The binder covers a patch of helices, loops and strand on an EVE domain-containing protein, where tyrosine, leucine, valine and proline side chains lie among polar and charged neighbours.

Target sequence: MQYWLIKSDPETYGWKEMVRDGKTSWDGIRNYAARLHLRSMKKGDRCLFYQSVKQPEVVGVVEVVKTAYPDPTAKDGDWSAVDVKVVAALPRPVTLADIKAENSLKDMVLVNNTRLSTQPVTEFQFNYILDMSRR

The starting design, an 80-residue minibinder, meets this surface with helices 1 and 3: QRKDLSEYSHKEQNELYFKNAEAADLLQEYDELKRKGTDPARRKEIKEKLRGLYRYLRERTNAPMFQELYSMMEAVLNDQ

A model of the two together, with the target as the first chain:
Amino acid sequence: MQYWLIKSDPETYGWKEMVRDGKTSWDGIRNYAARLHLRSMKKGDRCLFYQSVKQPEVVGVVEVVKTAYPDPTAKDGDWSAVDVKVVAALPRPVTLADIKAENSLKDMVLVNNTRLSTQPVTEFQFNYILDMSRR
Amino acid sequence: QRKDLSEYSHKEQNELYFKNAEAADLLQEYDELKRKGTDPARRKEIKEKLRGLYRYLRERTNAPMFQELYSMMEAVLNDQ
Repeated sequence: MQYWLIKSDPETYGWKEMVRDGKTSWDGIRNYAARLHLRSMKKGDRCLFYQSVKQPEVVGVVEVVKTAYPDPTAKDGDWSAVDVKVVAALPRPVTLADIKAENSLKDMVLVNNTRLSTQPVTEFQFNYILDMSRR
Repeated sequence: QRKDLSEYSHKEQNELYFKNAEAADLLQEYDELKRKGTDPARRKEIKEKLRGLYRYLRERTNAPMFQELYSMMEAVLNDQ
């Protein structure tokens, strides 16, 4: 099982919409680094759902239910989408500030690459963030 | 010597992830410049950077998540 973090812009599609829909196509990815990670996802993989708001935060967990396929929103180029479903809301949101304050998480891609919308996390980092959400 | 990703410390795993993202960003820039037929000096610079990243990553991991990246880098490094 692999672990990921996916970023959403709630002005376009946030956790509210994710919960409303239950399952969605995670499409519109136009960055090669993010595309490589989408294409590496396997069914059953778990993703931290991160919202890019004024105080950015992880708010939930989703699960990959369909592996990479051609992105129907792409007019040109070789782009991919996956399908994800809601697993659970975090009991408490975990903010980017909270994450940056944790020495054990300082090496996360999230901390060090603010623009990468799809990224791997280690199993340690994933579980650490879930534990933070229960404090 | 190459290892499974789980055998690396979380710091080392994240460095591999950073290098993956850096290489992917350079590949995307290269493809845009090549498509436009512009900036041969920058394209050459990108190839040199990719050569270093390719060596670094290939020496350390064969994890499935890096295989497409390797193929993409190889295609650029072999491009004239």

All structures and binding outcomes here are computed by a model that judges each variant's interface, and none is measured. Each variant is made from the best design so far, called the incumbent, and every replacement is in the binder.

Q: Gln28 on helix 1 hydrogen-bonds to the backbone of target Arg30 and Tyr32. Glu68 on helix 3 touches target Leu36 and forms a salt bridge with Arg39. Does p.Gln28Gly with p.Glu68Tyr reduce the binder's predicted affinity?

A: Yes, it reduces it. Gly28 only grazes target Tyr32, while Tyr68 keeps Leu36 and hydrogen-bonds to Arg39. Binder Asn14 also loses its hydrogen bond to the target's Asp107 backbone. Losing the glutamine's bonds or the charge pair could each be costly, but this variant cannot separate them.

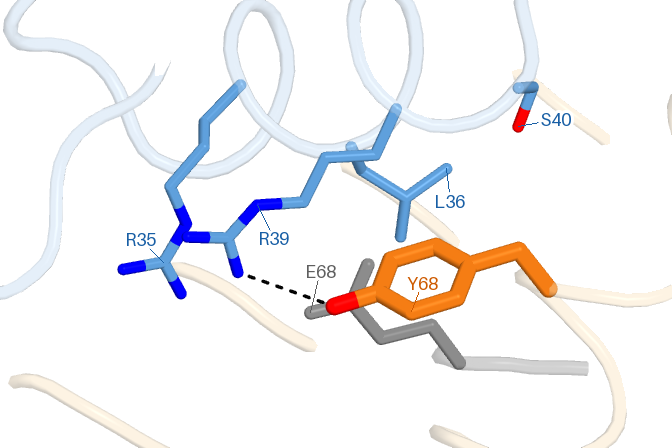
Binder p.Glu68Tyr, with the old side chain gray, the new one orange, and target Arg35, Leu36, Arg39 and Ser40 blue. Dashes in these pictures mark polar contacts in a single prediction; the discussion ignores those that don't recur across predictions.

Q: Asn14 on helix 1 hydrogen-bonds to target Gln125 and the backbone of Asp107. Should p.Asn14Thr be considered a gain-of-binding variant?

A: No, it is predicted to be about neutral, and the incumbent stays. Threonine keeps those bonds and also touches target Met108, so another small polar residue apparently does the same job.

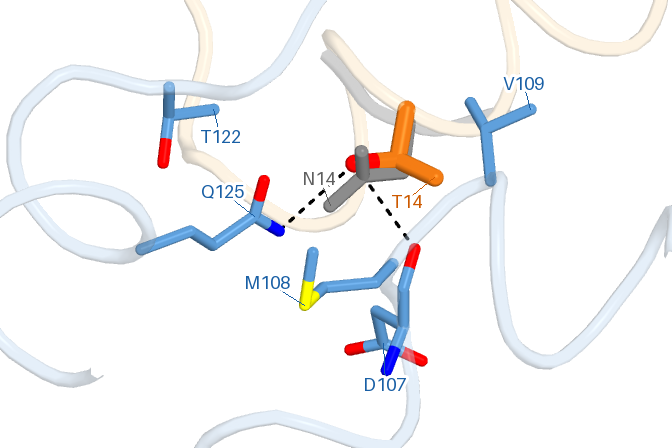
Binder p.Asn14Thr near target Asp107, Met108 and Gln125.

Q: Glu68, again, pairs with target Arg39 and rests against Leu36. Would ordering p.Glu68Asp give me a better binder than I have now?

A: No, a far worse one is predicted. The model cannot place this variant on the target with confidence. Aspartate keeps the charge but is a carbon shorter, which suggests that reach matters here.

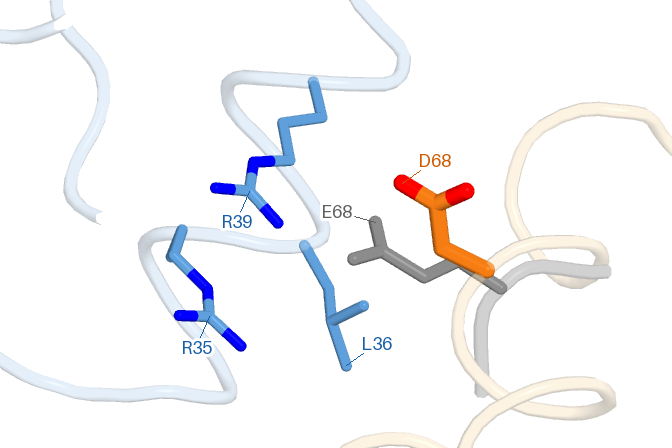
Binder p.Glu68Asp beside target Arg35, Leu36 and Arg39.

Q: Ala24 on helix 1 sits against target Tyr32 and Ala33. What is the expected binding outcome of p.Ala24Glu?

A: Probably greatly diminished binding. No reliable complex emerges. A snug site suited to a methyl group likely has neither room for glutamate nor a partner for its charge.

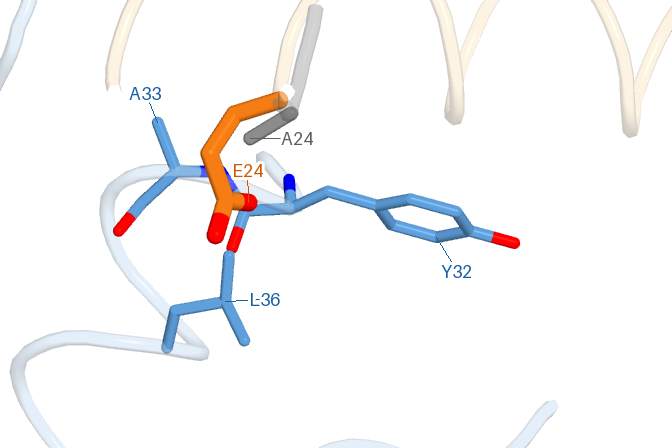
Binder p.Ala24Glu, laid onto the earlier design's pose, with target Tyr32, Ala33 and Leu36.

Q: Ala21 on helix 1 only brushes target Ala33, Asn113 and Leu116, a turn away from where binder Ala24 meets target Tyr32 and Ala33. Could you tell me whether p.Ala21Pro with p.Ala24Val improves affinity?

A: No, predicted affinity drops steeply, and the binder's placement becomes uncertain. Proline may disrupt the helix, and branched valine may crowd the target; either or both could be responsible.

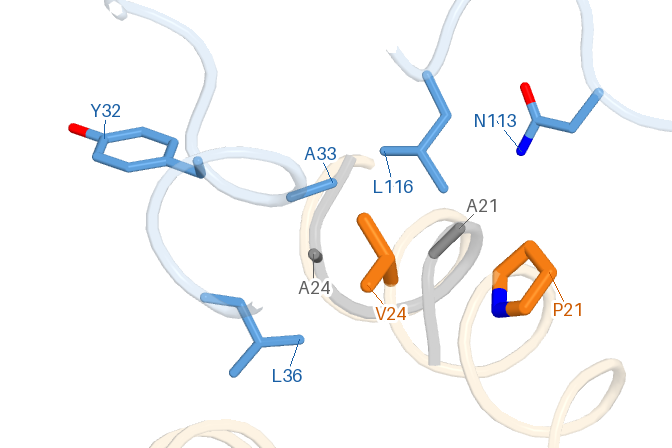
Binder p.Ala21Pro and p.Ala24Val with target Tyr32, Ala33, Leu36, Asn113 and Leu116.

Q: Leu69 on helix 3 lies against target Leu36. Can you tell me if p.Leu69Ile compromises binding?

A: Yes, modelled binding is compromised. Isoleucine still meets target Leu36. Elsewhere, binder Asn20 gains a hydrogen bond to target His37, and binder Phe18 leaves target Val109. The contacts offer no clear cause, though branching nearer the backbone may fit less comfortably.

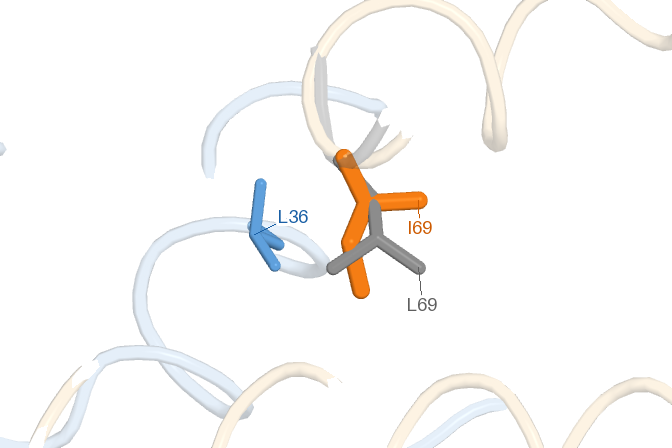
Binder p.Leu69Ile opposite target Leu36.

Q: Take the same contact between binder Leu69 and target Leu36. Does p.Leu69Tyr reduce affinity?

A: Yes, computed affinity falls sharply. There is no trustworthy pose to inspect, but a bulky ring with a hydroxyl plausibly overfills a space that suits leucine.

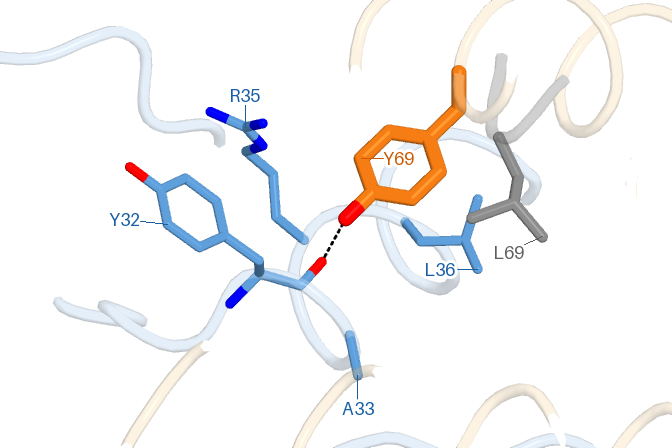
Binder p.Leu69Tyr with target Tyr32, Ala33, Arg35 and Leu36.

Q: Asp25 on helix 1 makes only glancing contact with target Asn31 and Ala33. Should p.Asp25Asn be considered a gain-of-binding variant?

A: No, it is predicted to lose binding. Asparagine skims the same residues, so the contacts do not explain the loss. As the two side chains are similar in shape, the negative charge may contribute.

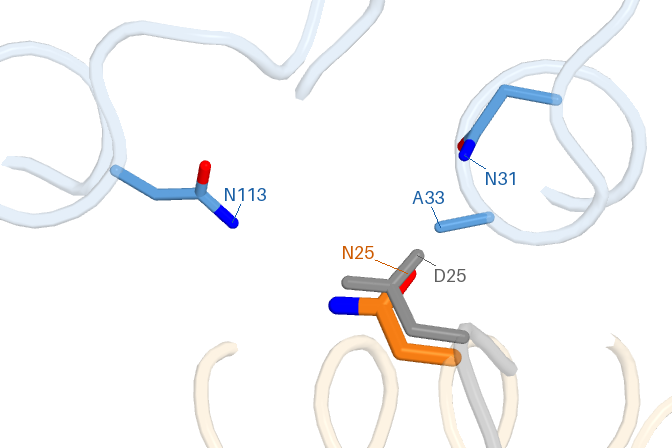
Binder p.Asp25Asn near target Asn31, Ala33 and Asn113.

Q: Lys11 on helix 1 leans on target Asp107. Would ordering p.Lys11Glu give me a better binder?

A: No, a roughly equivalent one is predicted, so the incumbent stays. Glu11 puts a negative charge close to target Asp107 without evident penalty, perhaps because water screens the pair.

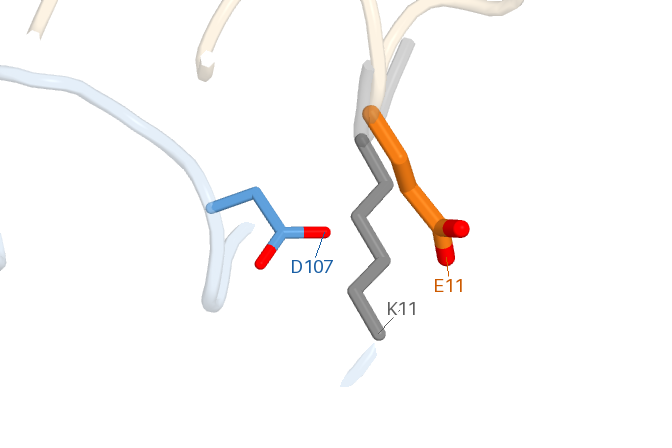
Binder p.Lys11Glu beside target Asp107.

Q: Tyr17 on helix 1 covers target Val109 and Pro120, while binder Leu69 meets target Leu36. What is the expected outcome of p.Tyr17Phe with p.Leu69Ala?

A: Probably much weaker binding. Phe17 keeps the ring's contacts and adds target Thr122, whereas Ala69 scarcely reaches target Leu36. Lost hydrophobic packing is a plausible cause, but the missing tyrosine hydroxyl may share the blame.

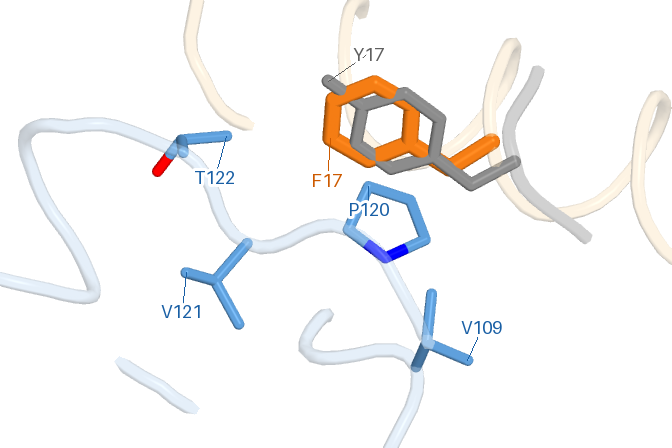
Binder p.Tyr17Phe with target Val109, Pro120, Val121 and Thr122.

Q: Met65 on helix 3 nestles against target Trp4 and Pro120, and binder Asp25 skims target Asn31 and Ala33. Would you kindly tell me whether p.Asp25Thr with p.Met65Val improves affinity?

A: No, predicted affinity drops a long way, and the model settles on no convincing arrangement. Valine lacks methionine's reach, threonine removes a charge, and both favor helices only weakly. Their separate effects are unknown.

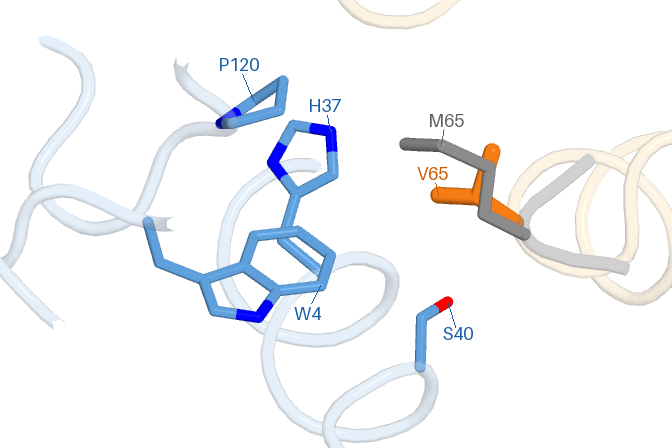
Binder p.Met65Val with target Trp4, His37, Ser40 and Pro120.

Q: Stay with Asp25 and its light touch on target Asn31 and Ala33. Does p.Asp25Ala compromise binding?

A: Yes, predicted binding is severely compromised, with no dependable pose. Every variant lacking this aspartate fares worse, which its sparse contacts cannot explain. Charge and polarity may both count, since asparagine does less harm than alanine.

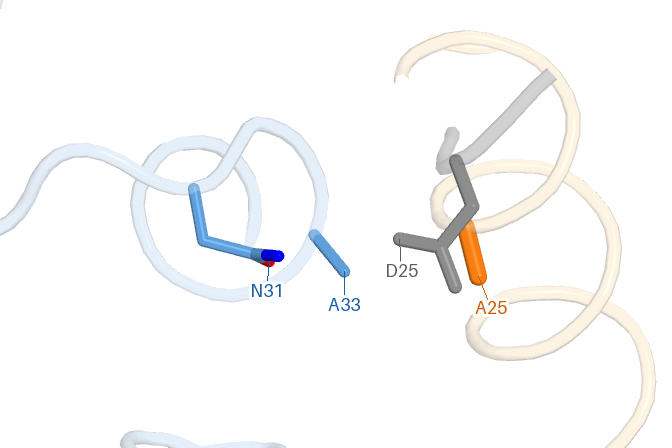
Binder p.Asp25Ala near target Asn31 and Ala33.

Q: On helix 1, His10 hardly reaches target Ser104, Thr122 and Phe124, while binder Phe18 rests on target Val109 and Asn112. Should p.His10Ser with p.Phe18Gln be considered a gain-of-binding variant?

A: Yes, the predicted gain is large, and both replacements enter the new incumbent. Ser10 touches target Asp107, while Gln18 only grazes target Asn112. Binder Asn14 gains contact with target Asn112 but loses its hydrogen bond to the Asp107 backbone. Smaller, polar side chains may let the helix settle better on this largely polar stretch, though neither replacement can claim the credit alone.

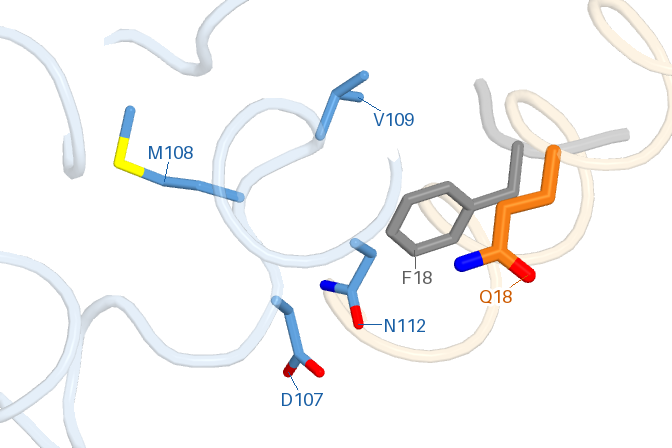
Binder p.Phe18Gln with target Asp107, Met108, Val109 and Asn112.

Q: In this incumbent, Tyr17 still covers target Val109 and Pro120. Would ordering p.Tyr17Phe by itself give me a better binder?

A: No, a worse one is expected. The ring keeps its partners, binder Ser10 and Gln13 pick up target Thr122, and binder Asn14 loses target Asn112. The hydroxyl seems to matter, although the contacts do not show why.

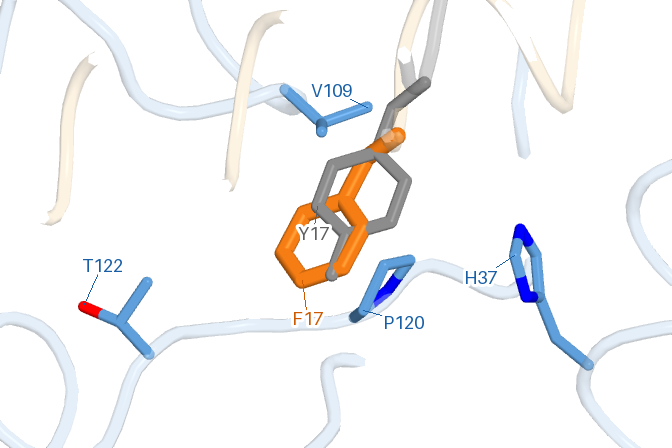
Binder p.Tyr17Phe with target His37, Val109, Pro120 and Thr122.

Q: Asn20 on helix 1 lies just at the edge of target Leu36 and His37. What is the expected binding outcome of p.Asn20Gln?

A: Probably improved binding, and this variant becomes the incumbent. Gln20 hydrogen-bonds to target His37, while binder Met72 shifts from target Tyr32 to Leu36. The extra carbon likely brings the amide within bonding distance.

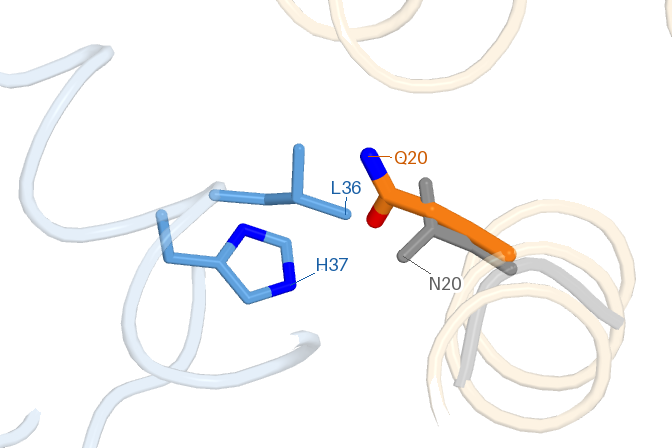
Binder p.Asn20Gln beside target Leu36 and His37.

Q: Ala21 now faintly touches target Ala33 and Asn113. Could you tell me whether p.Ala21Ile improves affinity?

A: Yes, predicted affinity improves, and the replacement is kept. Ile21 packs against target Ala33, His37, Val109 and Leu116. Among other shifts, binder Ser10 and Gln13 gain contact with target Thr122. Isoleucine probably fills a mostly hydrophobic hollow that alanine leaves empty, without the backbone strain that proline can bring.

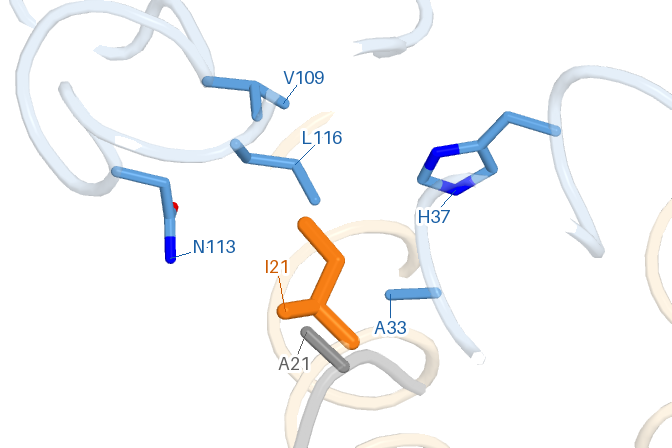
Binder p.Ala21Ile among target Ala33, His37, Val109, Asn113 and Leu116.

The best design overall carries p.His10Ser, p.Phe18Gln, p.Asn20Gln and p.Ala21Ile. It is predicted to bind far better than the start, with a confidently modelled interface.

Final sequence: QRKDLSEYSSKEQNELYQKQIEAADLLQEYDELKRKGTDPARRKEIKEKLRGLYRYLRERTNAPMFQELYSMMEAVLNDQ

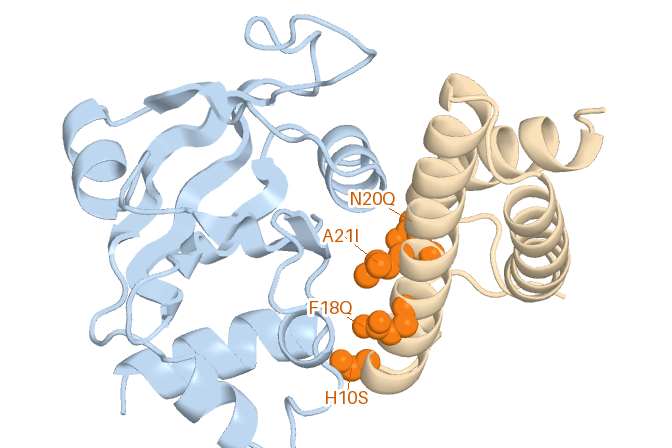
The whole final complex, with the target pale blue, the binder pale orange, and side chains that differ from the start as orange spheres.

What, then, does this target want? In the middle of binder helix 1, the predictions favor Tyr17, hydroxyl included, over target Val109 and Pro120; an amide at 20 long enough to reach target His37; and a substantial hydrophobe, isoleucine, at 21. They favor a small alanine at 24 and aspartate at 25. Further along, binder Leu27, Gln28 and Asp31 gather around target Tyr32, joined in the final model by Met72 from helix 3, though none of these is varied alone.

Earlier in helix 1, the predictions favor polar residues. Ser10 and Gln18, supported only as a pair, end up hydrogen-bonded to target Thr122 and Asn113 respectively. Position 14 accepts asparagine or threonine, and position 11 tolerates either charge. On helix 3, they favor the long acid Glu68 for target Arg39 and Leu69 for target Leu36. Binder Met65 covers target Trp4 and Pro120 and looks worth keeping, though it changes only in a paired variant.

The predictions argue against a large charged residue at 24, removing the acid at 25, shortening the acid at 68, and reshaping the leucine at 69. On the weaker evidence of paired replacements, they also discourage proline at 21, glycine at 28 and valine at 65.